Mutating a minibinder against a Bacteroidota pyrimidine regulator

The target is the bifunctional pyr operon transcriptional regulator/uracil phosphoribosyltransferase of a Bacteroidota bacterium.

Target sequence: MVLMSEKRIARSLHRMAFEILEYAGDHDVMLIGINVRGYAVANLLNEFLMKVHPGKTKLIQMDAEEQVSRDQQVTVCEPGTVLVFVDDVIFSGLTLHRAMLRFPNLEDAQNVLVAALIDRGHRRLPIRADITGMHVPTKFDEHIRLRLQNHKPYEVELLPWPTNM

Starting binder: NNETPEERRQRNKRKIKKGAKELIEMYKDDGIIDEDLAEAFIKQADEATDEDSIGAVIRVLKRIEEFQ

Predicted starting complex, target first:
């Protein structure tokens, strides 16, 4: 079942860029795309944000599943920057928690926001999206998949409960 | 380079208003709002003197979509 068409994804991300602008004012913004799909969402979100935001924007990808040695470093933000962690689908908050742990100076940020195209509402951790495209409460074994085409968000699907196996 | 702080603020306001009107048109083109409502929101964005007026339009658009 299709939850979001390509047009709805673009419209939603355009609106979400305005929500980011409300938090950021004229402060610089760093978008941190979580994994490949989070980065694809963040990249399109950044395109809309650049159209309306007076400050600078920066976009990075952060792979939440990567094991980080103590010698490897993630990007350190300049003080006063608004950080926006961007994911395609938030379920339990575990992916976001791991990504945030890899960011050593969160307390220096002007604000730390979480944006997601889809929020499923089944949190195990006290991490929720500040800015969402759509809230879709699902059963635990249902899942939502963002499809990419040419590295761009194309379609959001709700995958049904597995049939009897 | 020669832009005063006030000229920069005005350019930024025009940029934001343009973006808001583009978003309103997307909602109209996708059938979420009708042409009369889109015209009203565009007028509100054009007449906005602060971010709160534009933010109000954005929040109403989100709410309308949620009921569809």
């Amino acid at each position: 079942m299709v939850l979001m068409s390509e047009k709805r994804i673009a419209r939603s991300l355009h609106r979400m860029a305005f929500e980011i602008l409300e938090y950021a004012g004229d402060h610089d913004v760093m978008l941190i795309g979580i994994n490949v799909r989070g980065y694809a969402v963040a990249n399109l979100l950044n395109e809309f944000l650049m159209k309306v935001h007076p400050g600078k924007t920066k976009l990075i990808q952060m792979d939440a599943e990567e094991q980080v040695s103590r010698d490897q470093q993630v990007t350190v933000c300049e003080p006063g920057t608004v950080l926006v962690f961007v994911d395609d689908v938030i379920f339990s908050g575990l992916t976001l928690h791991r990504a945030m742990l890899r960011f050593p100076n969160l307390e220096d940020a002007q604000n730390v926001l979480v944006a997601a195209l889809i929020d499923r509402g089944h949190r195990r951790l006290p991490i929720r999206a500040d800015i969402t495209g759509m809230h879709v409460p699902t059963k635990f074994d249902e899942h939502i998949r963002l499809r990419l085409q040419n590295h761009k968000p194309y379609e959001v699907e709700l995958l049904p409960w597995p049939t009897n196996m | 380079n020669n832009e005063t702080p006030e000229e920069r603020r005005q350019r930024n306001k025009r940029k934001i208003k343009k973006g808001a009107k583009e978003l309103i048109e997307m909602y109209k083109d996708d059938g979420i709002i009708d042409e009369d409502l889109a015209e009203a929101f565009i007028k509100q964005a054009d007449e906005a003197t602060d971010e709160d007026s534009i933010g109000a339009v954005i929040r109403v658009l989100k709410r309308i979509e949620e009921f569809q």

All structures and binding effects here are computed, not measured.

The starting binder is the first reference, the design to beat. In its first helix, A20 touches target F18, and L23 touches target H14, R15 and F18. Do A20I and L23F together improve or worsen predicted binding? Neither; it looks about equal. The new side chains meet the same partners, and small gains and losses elsewhere may cancel. The reference stands.

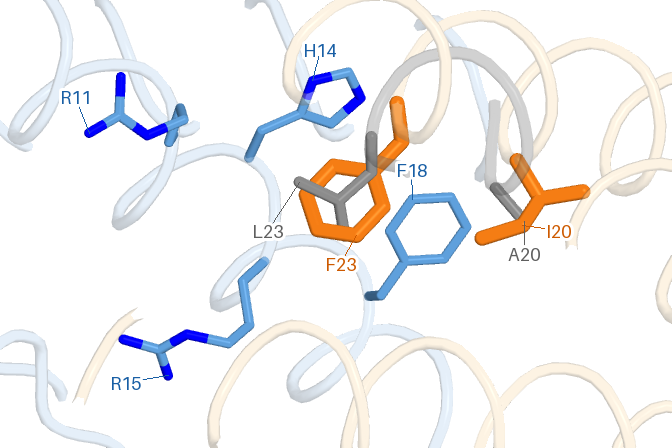
Binder L23F and A20I near target H14, R15 and F18, with old side chains gray, new ones orange and target residues blue. Here and below, any dashes link polar atoms that lie close in one sampled model; the text goes by what most predictions agree on, which may be fewer bonds.

Binder M26, in the first helix, rests against target A10, R11 and H14. What is the verdict on M26F: tighter, looser or the same predicted binding? Much looser. F26 keeps A10 and R11 but loses H14, and the hydrogen bond from the binder's G19 backbone to H14 disappears. A rigid ring probably cannot follow this surface as flexible methionine does.

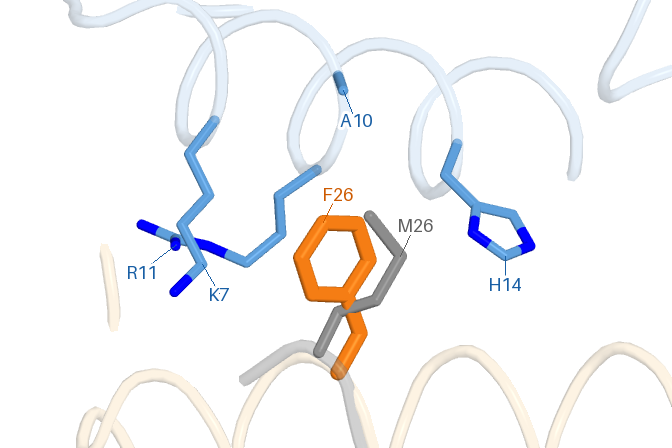
Binder M26F with target K7, A10, R11 and H14.

Binder E65, in the third helix, forms salt bridges with target R8 and R11. Does E65R weaken or strengthen the modelled association? It weakens it greatly. The variant cannot be placed reliably on the target, probably because a positive charge now faces a cluster of arginines.

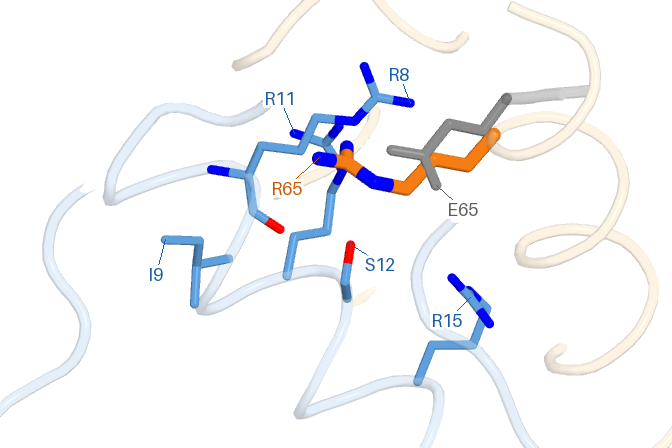
Binder E65R overlaid on the reference pose, near target R8, R11 and R15.

In the binder's first helix, K15 touches target K51 and V52 and hydrogen-bonds to the H53 backbone, while E22 only grazes target H14 and K51. Is the variant with K15N and E22R predicted to bind better or worse? About equally, so neither mutation is kept. N15 bonds to the target's K51 backbone instead, and R22 leans on H14. Position 15 seems able to trade one backbone partner for another.

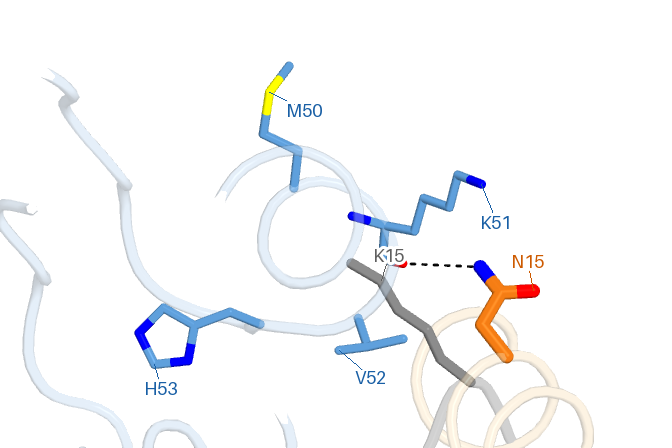
Binder K15N with target M50, K51, V52 and H53.

Now take E22R alone, replacing the binder glutamate that skims target H14 and K51. Is computed binding tighter, looser or unchanged? Looser. R22 reaches H14 but brings its positive charge close to K51, and binder G19 loses its bond to H14. Repulsion is a plausible cause, which K15N may have eased in the previous variant.

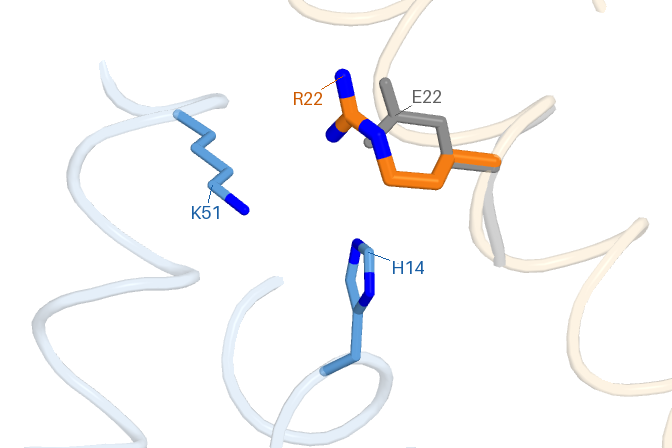
Binder E22R with target H14 and K51.

Binder G55, in the third helix, makes only glancing contact with target E22. Does G55A weaken or strengthen the predicted association? It strengthens it, and this variant becomes the reference. The added methyl group settles against target E22, although binder K15 slips off target K51. Alanine probably fills a small gap, and it also suits a helix better than glycine.

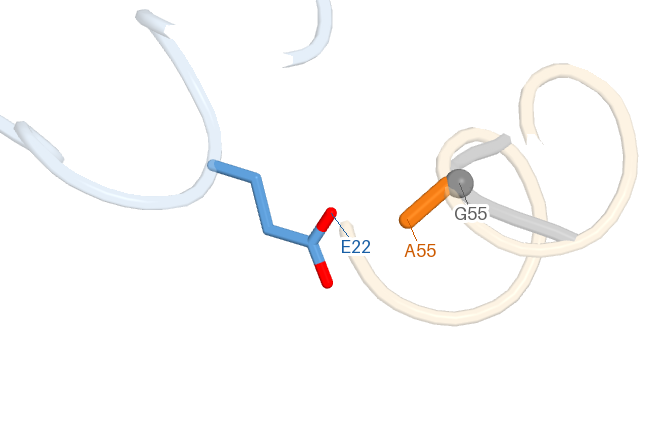
Binder G55A with target E22.

In the new reference, binder E65 still pairs with target R8 and R11. Does E65R leave modelled binding better or worse here? Far worse, again with no dependable placement. Alanine at position 55 apparently cannot make up for turning attraction into repulsion.

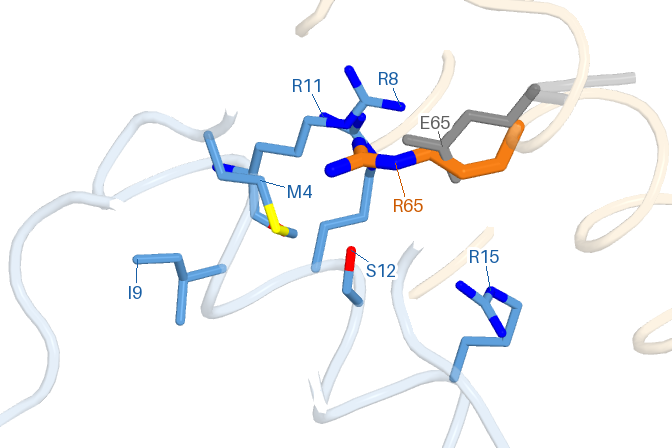
Binder E65R overlaid on the reference pose, near target R8, R11, S12 and R15.

Binder G19, in the first helix, hydrogen-bonds through its backbone to target H14, and R59, in the third, forms a salt bridge with target E22. What is expected of G19I with R59Y: tighter, looser or the same binding? Much looser, and the binder's position becomes uncertain. Isoleucine may crowd a close approach to the target, and tyrosine gives up the charge pair, but their effects cannot be separated.

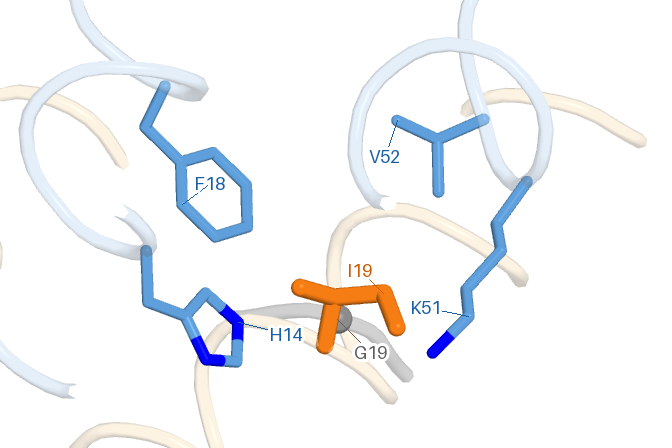
Binder G19I with target H14, F18, K51 and V52.

Binder A40, in the second helix, and S53, in the loop before the third, make no lasting contact with the target. Do A40K and S53D weaken or strengthen the computed association? They strengthen it, and both join G55A in the reference. Neither new residue engages the target, so contacts do not explain the gain. An effect on the binder's own fold is possible, from either mutation or both.

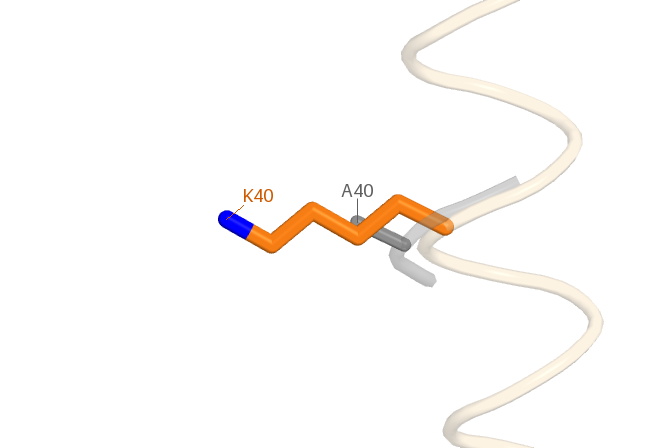
Binder A40K, with no target residue near enough to show.

Binder I58, in the third helix, lies against target R15 and F18. Is predicted binding better or worse with I58L? Far worse. L58 keeps F18 but loses R15, and a new contact between binder D30 and target K7 does not compensate. The two side chains are the same size, so isoleucine's branching near the backbone is probably what fits here.

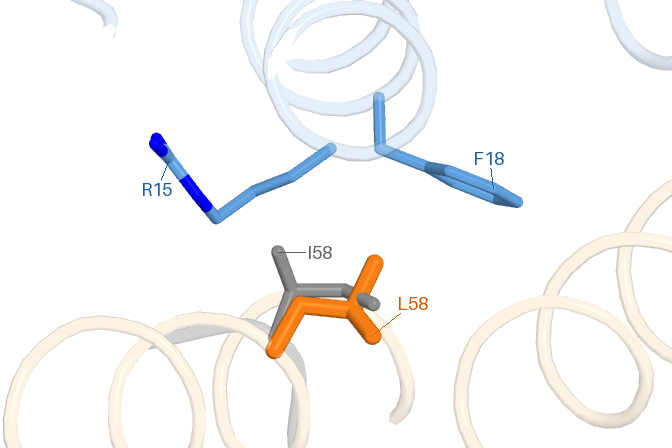
Binder I58L with target R15 and F18.

Binder K15 hydrogen-bonds to the target's H53 backbone, and binder R59 pairs with target E22. Do K15P and R59E make modelled binding tighter, looser or no different? Looser. P15 merely brushes target K51 and V52, and E59 has no stable partner. Proline cannot donate a hydrogen bond and may distort the helix, while glutamate may be repelled by target E22; either could be responsible.

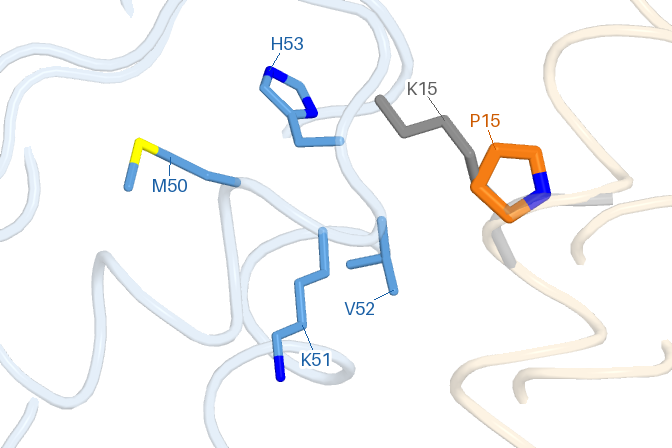
Binder K15P with target M50, K51, V52 and H53.

Binder A20 sits against target F18. Does A20I, this time alone, weaken or strengthen the predicted association? It does neither, and alanine stays. I20 still touches F18, while binder E65 gains a hydrogen bond to target S12 and binder G19 loses its bond to H14. Extra bulk appears tolerated but unrewarded.

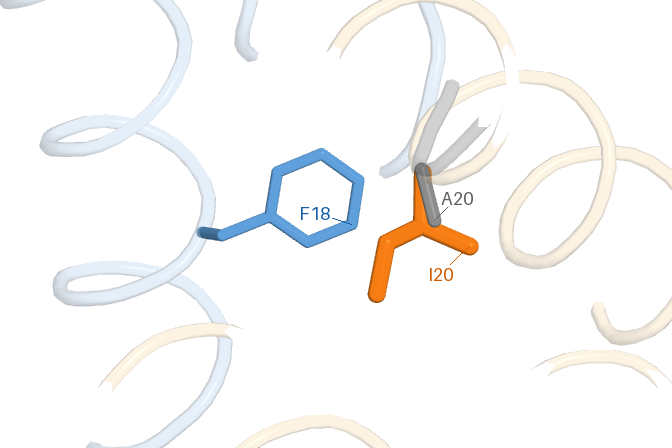
Binder A20I with target F18.

Binder D30, late in the first helix, touches target R11 and forms a salt bridge with it, while binder A55 touches target E22. Do D30N and A55E leave computed binding better or worse? Far worse, with no trustworthy pose. Asparagine removes the charge that complements R11, and glutamate puts a larger, negative side chain beside target E22. Both could contribute.

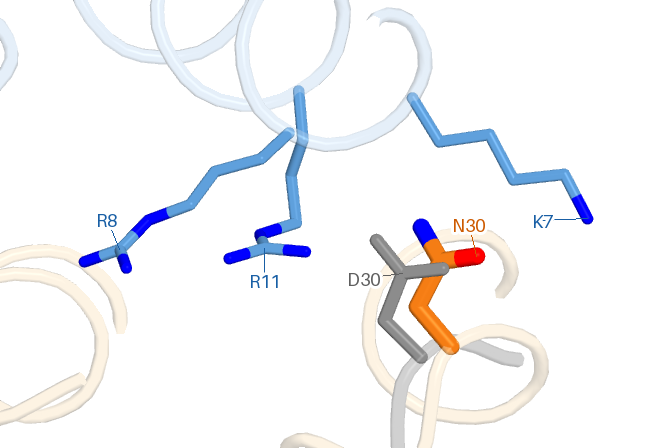
Binder D30N overlaid on the reference pose, near target K7, R8 and R11.

D30V changes only the binder aspartate paired with target R11. What is the predicted verdict: tighter, looser or the same? Much looser. V30 still touches R11 but cannot form the salt bridge, and binder M26 loses target A10, though binder K15 gains contacts with target M50 and K51. Both variants at position 30 suggest that its negative charge matters.

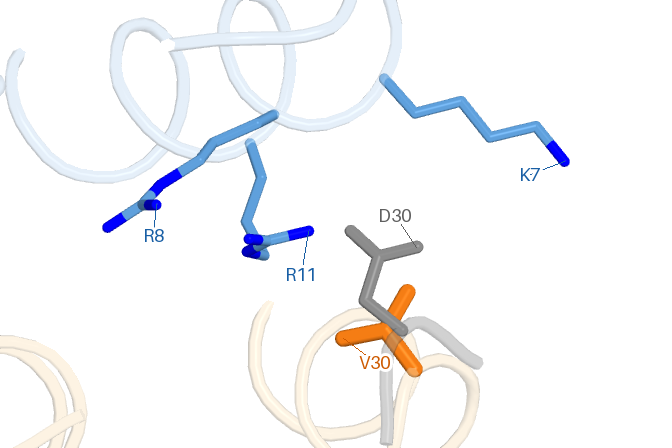
Binder D30V with target K7, R8 and R11.

Binder E22 lies at the edge of contact with target H14 and K51. Does E22D weaken or strengthen the modelled association? Neither, so it is not kept. D22 only skims H14, and binder D30 picks up a salt bridge with target K7. A shorter acid seems acceptable, perhaps because it brings no positive charge toward K51.

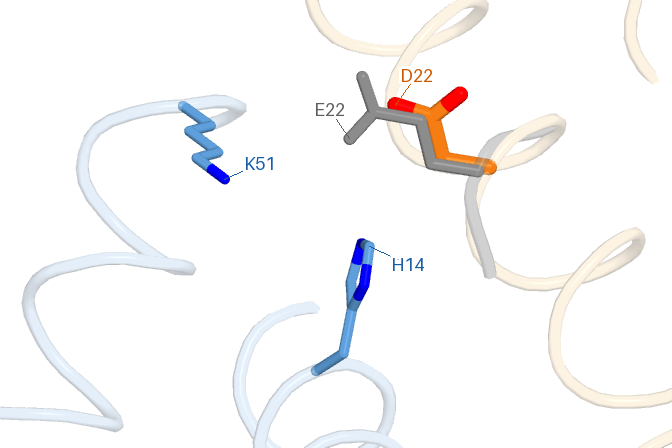
Binder E22D with target H14 and K51.

Binder L23 covers target H14, R15 and F18. Is L23G expected to bind better or worse than the reference? Better, and it becomes the new reference. G23 hardly reaches H14, but binder D30 gains a salt bridge with target K7, and binder I54 moves from target F18 to L21. The binder's Y27 hydrogen bond to target R15 and R59 salt bridge to target E22 are lost. Removing the side chain may let the helices seat differently, though the contacts do not fully explain the gain.

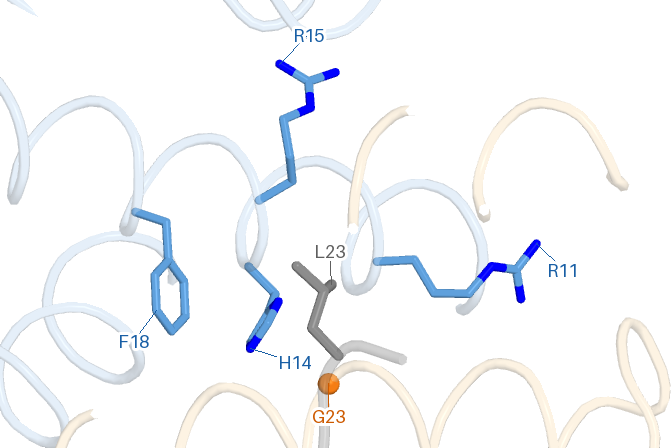
Binder L23G with target R11, H14, R15 and F18.

Binder K62, in the third helix, lies along target R15 and forms a salt bridge with target E19. Is predicted binding with K62R tighter, looser or the same? About the same, and lysine stays. R62 preserves both interactions, although its charge comes close to that of target R15. Either long, basic side chain seems to serve.

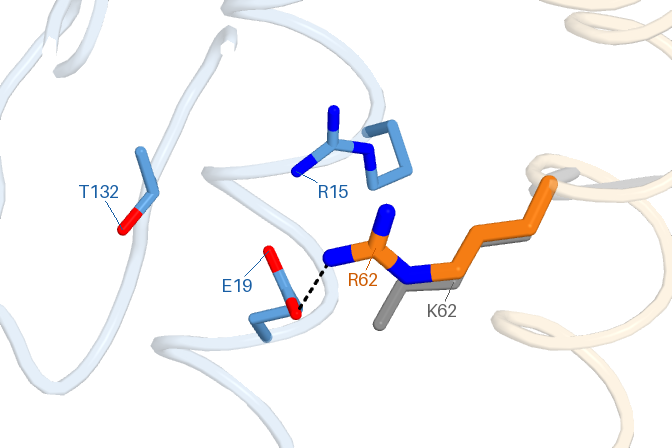
Binder K62R with target R15, E19 and T132.

Binder K15 hydrogen-bonds to the backbone of target H53. Does K15R weaken or strengthen the computed association? It does neither, and the reference stands. The arginine bonds to the target backbone at both M50 and H53, with no evident benefit. As with asparagine earlier, offering a hydrogen bond there may be enough.

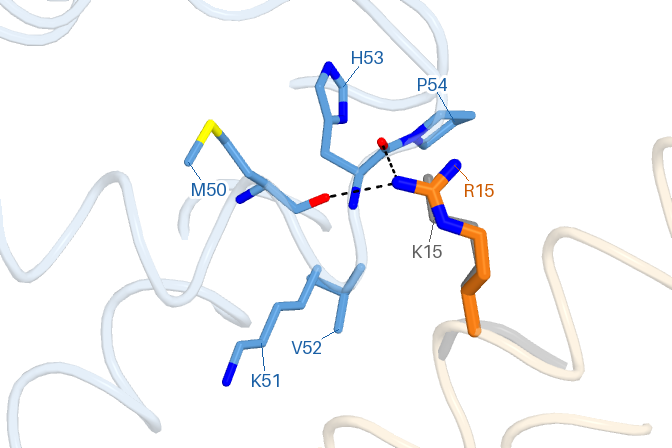
Binder K15R with target M50, K51, V52, H53 and P54.

The best design carries L23G, A40K, S53D and G55A. It is predicted to bind far better than the starting binder, and its interface is modelled with confidence.

Final binder: NNETPEERRQRNKRKIKKGAKEGIEMYKDDGIIDEDLAEKFIKQADEATDEDDIAAVIRVLKRIEEFQ

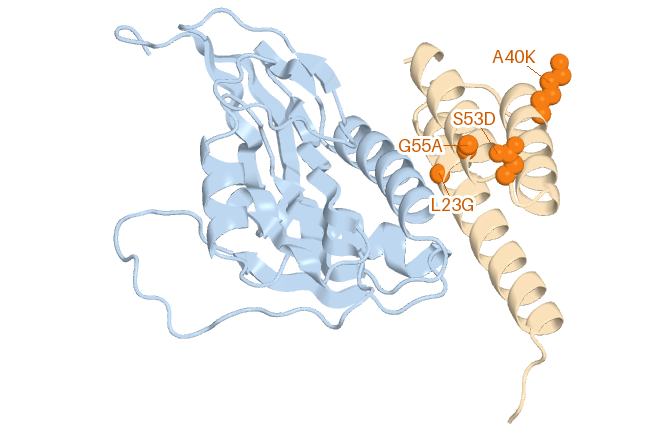
The final complex, with the target pale blue, the binder pale orange and the mutated side chains as orange spheres.

The predictions favor a binder that meets this target's basic patch with acids. In the final design, binder D30 pairs with target K7 and R11, E65 with target R15, and E22 with target K51. In the other direction, binder K62 pairs with target E19, where arginine does about as well. Position 15 appears to want a hydrogen-bond donor for the target backbone around H53.

They also favor nonpolar side chains of the right shape. Binder A20, V57, I58 and L61 gather around target F18, I16 and I54 meet target L21, and flexible M26 spans target A10, R11 and H14. Small residues suit positions 23 and 55, and G19 bonds to target H14 through its backbone. K40 and D53, away from the interface, are favored as a pair.

The changes to avoid are arginine at 65 or, on its own, at 22, loss of the acid at 30, phenylalanine at 26 and leucine at 58. Isoleucine at 19, proline at 15, glutamate at 55 and tyrosine or glutamate at 59 are also suspect, though each appears only alongside another mutation.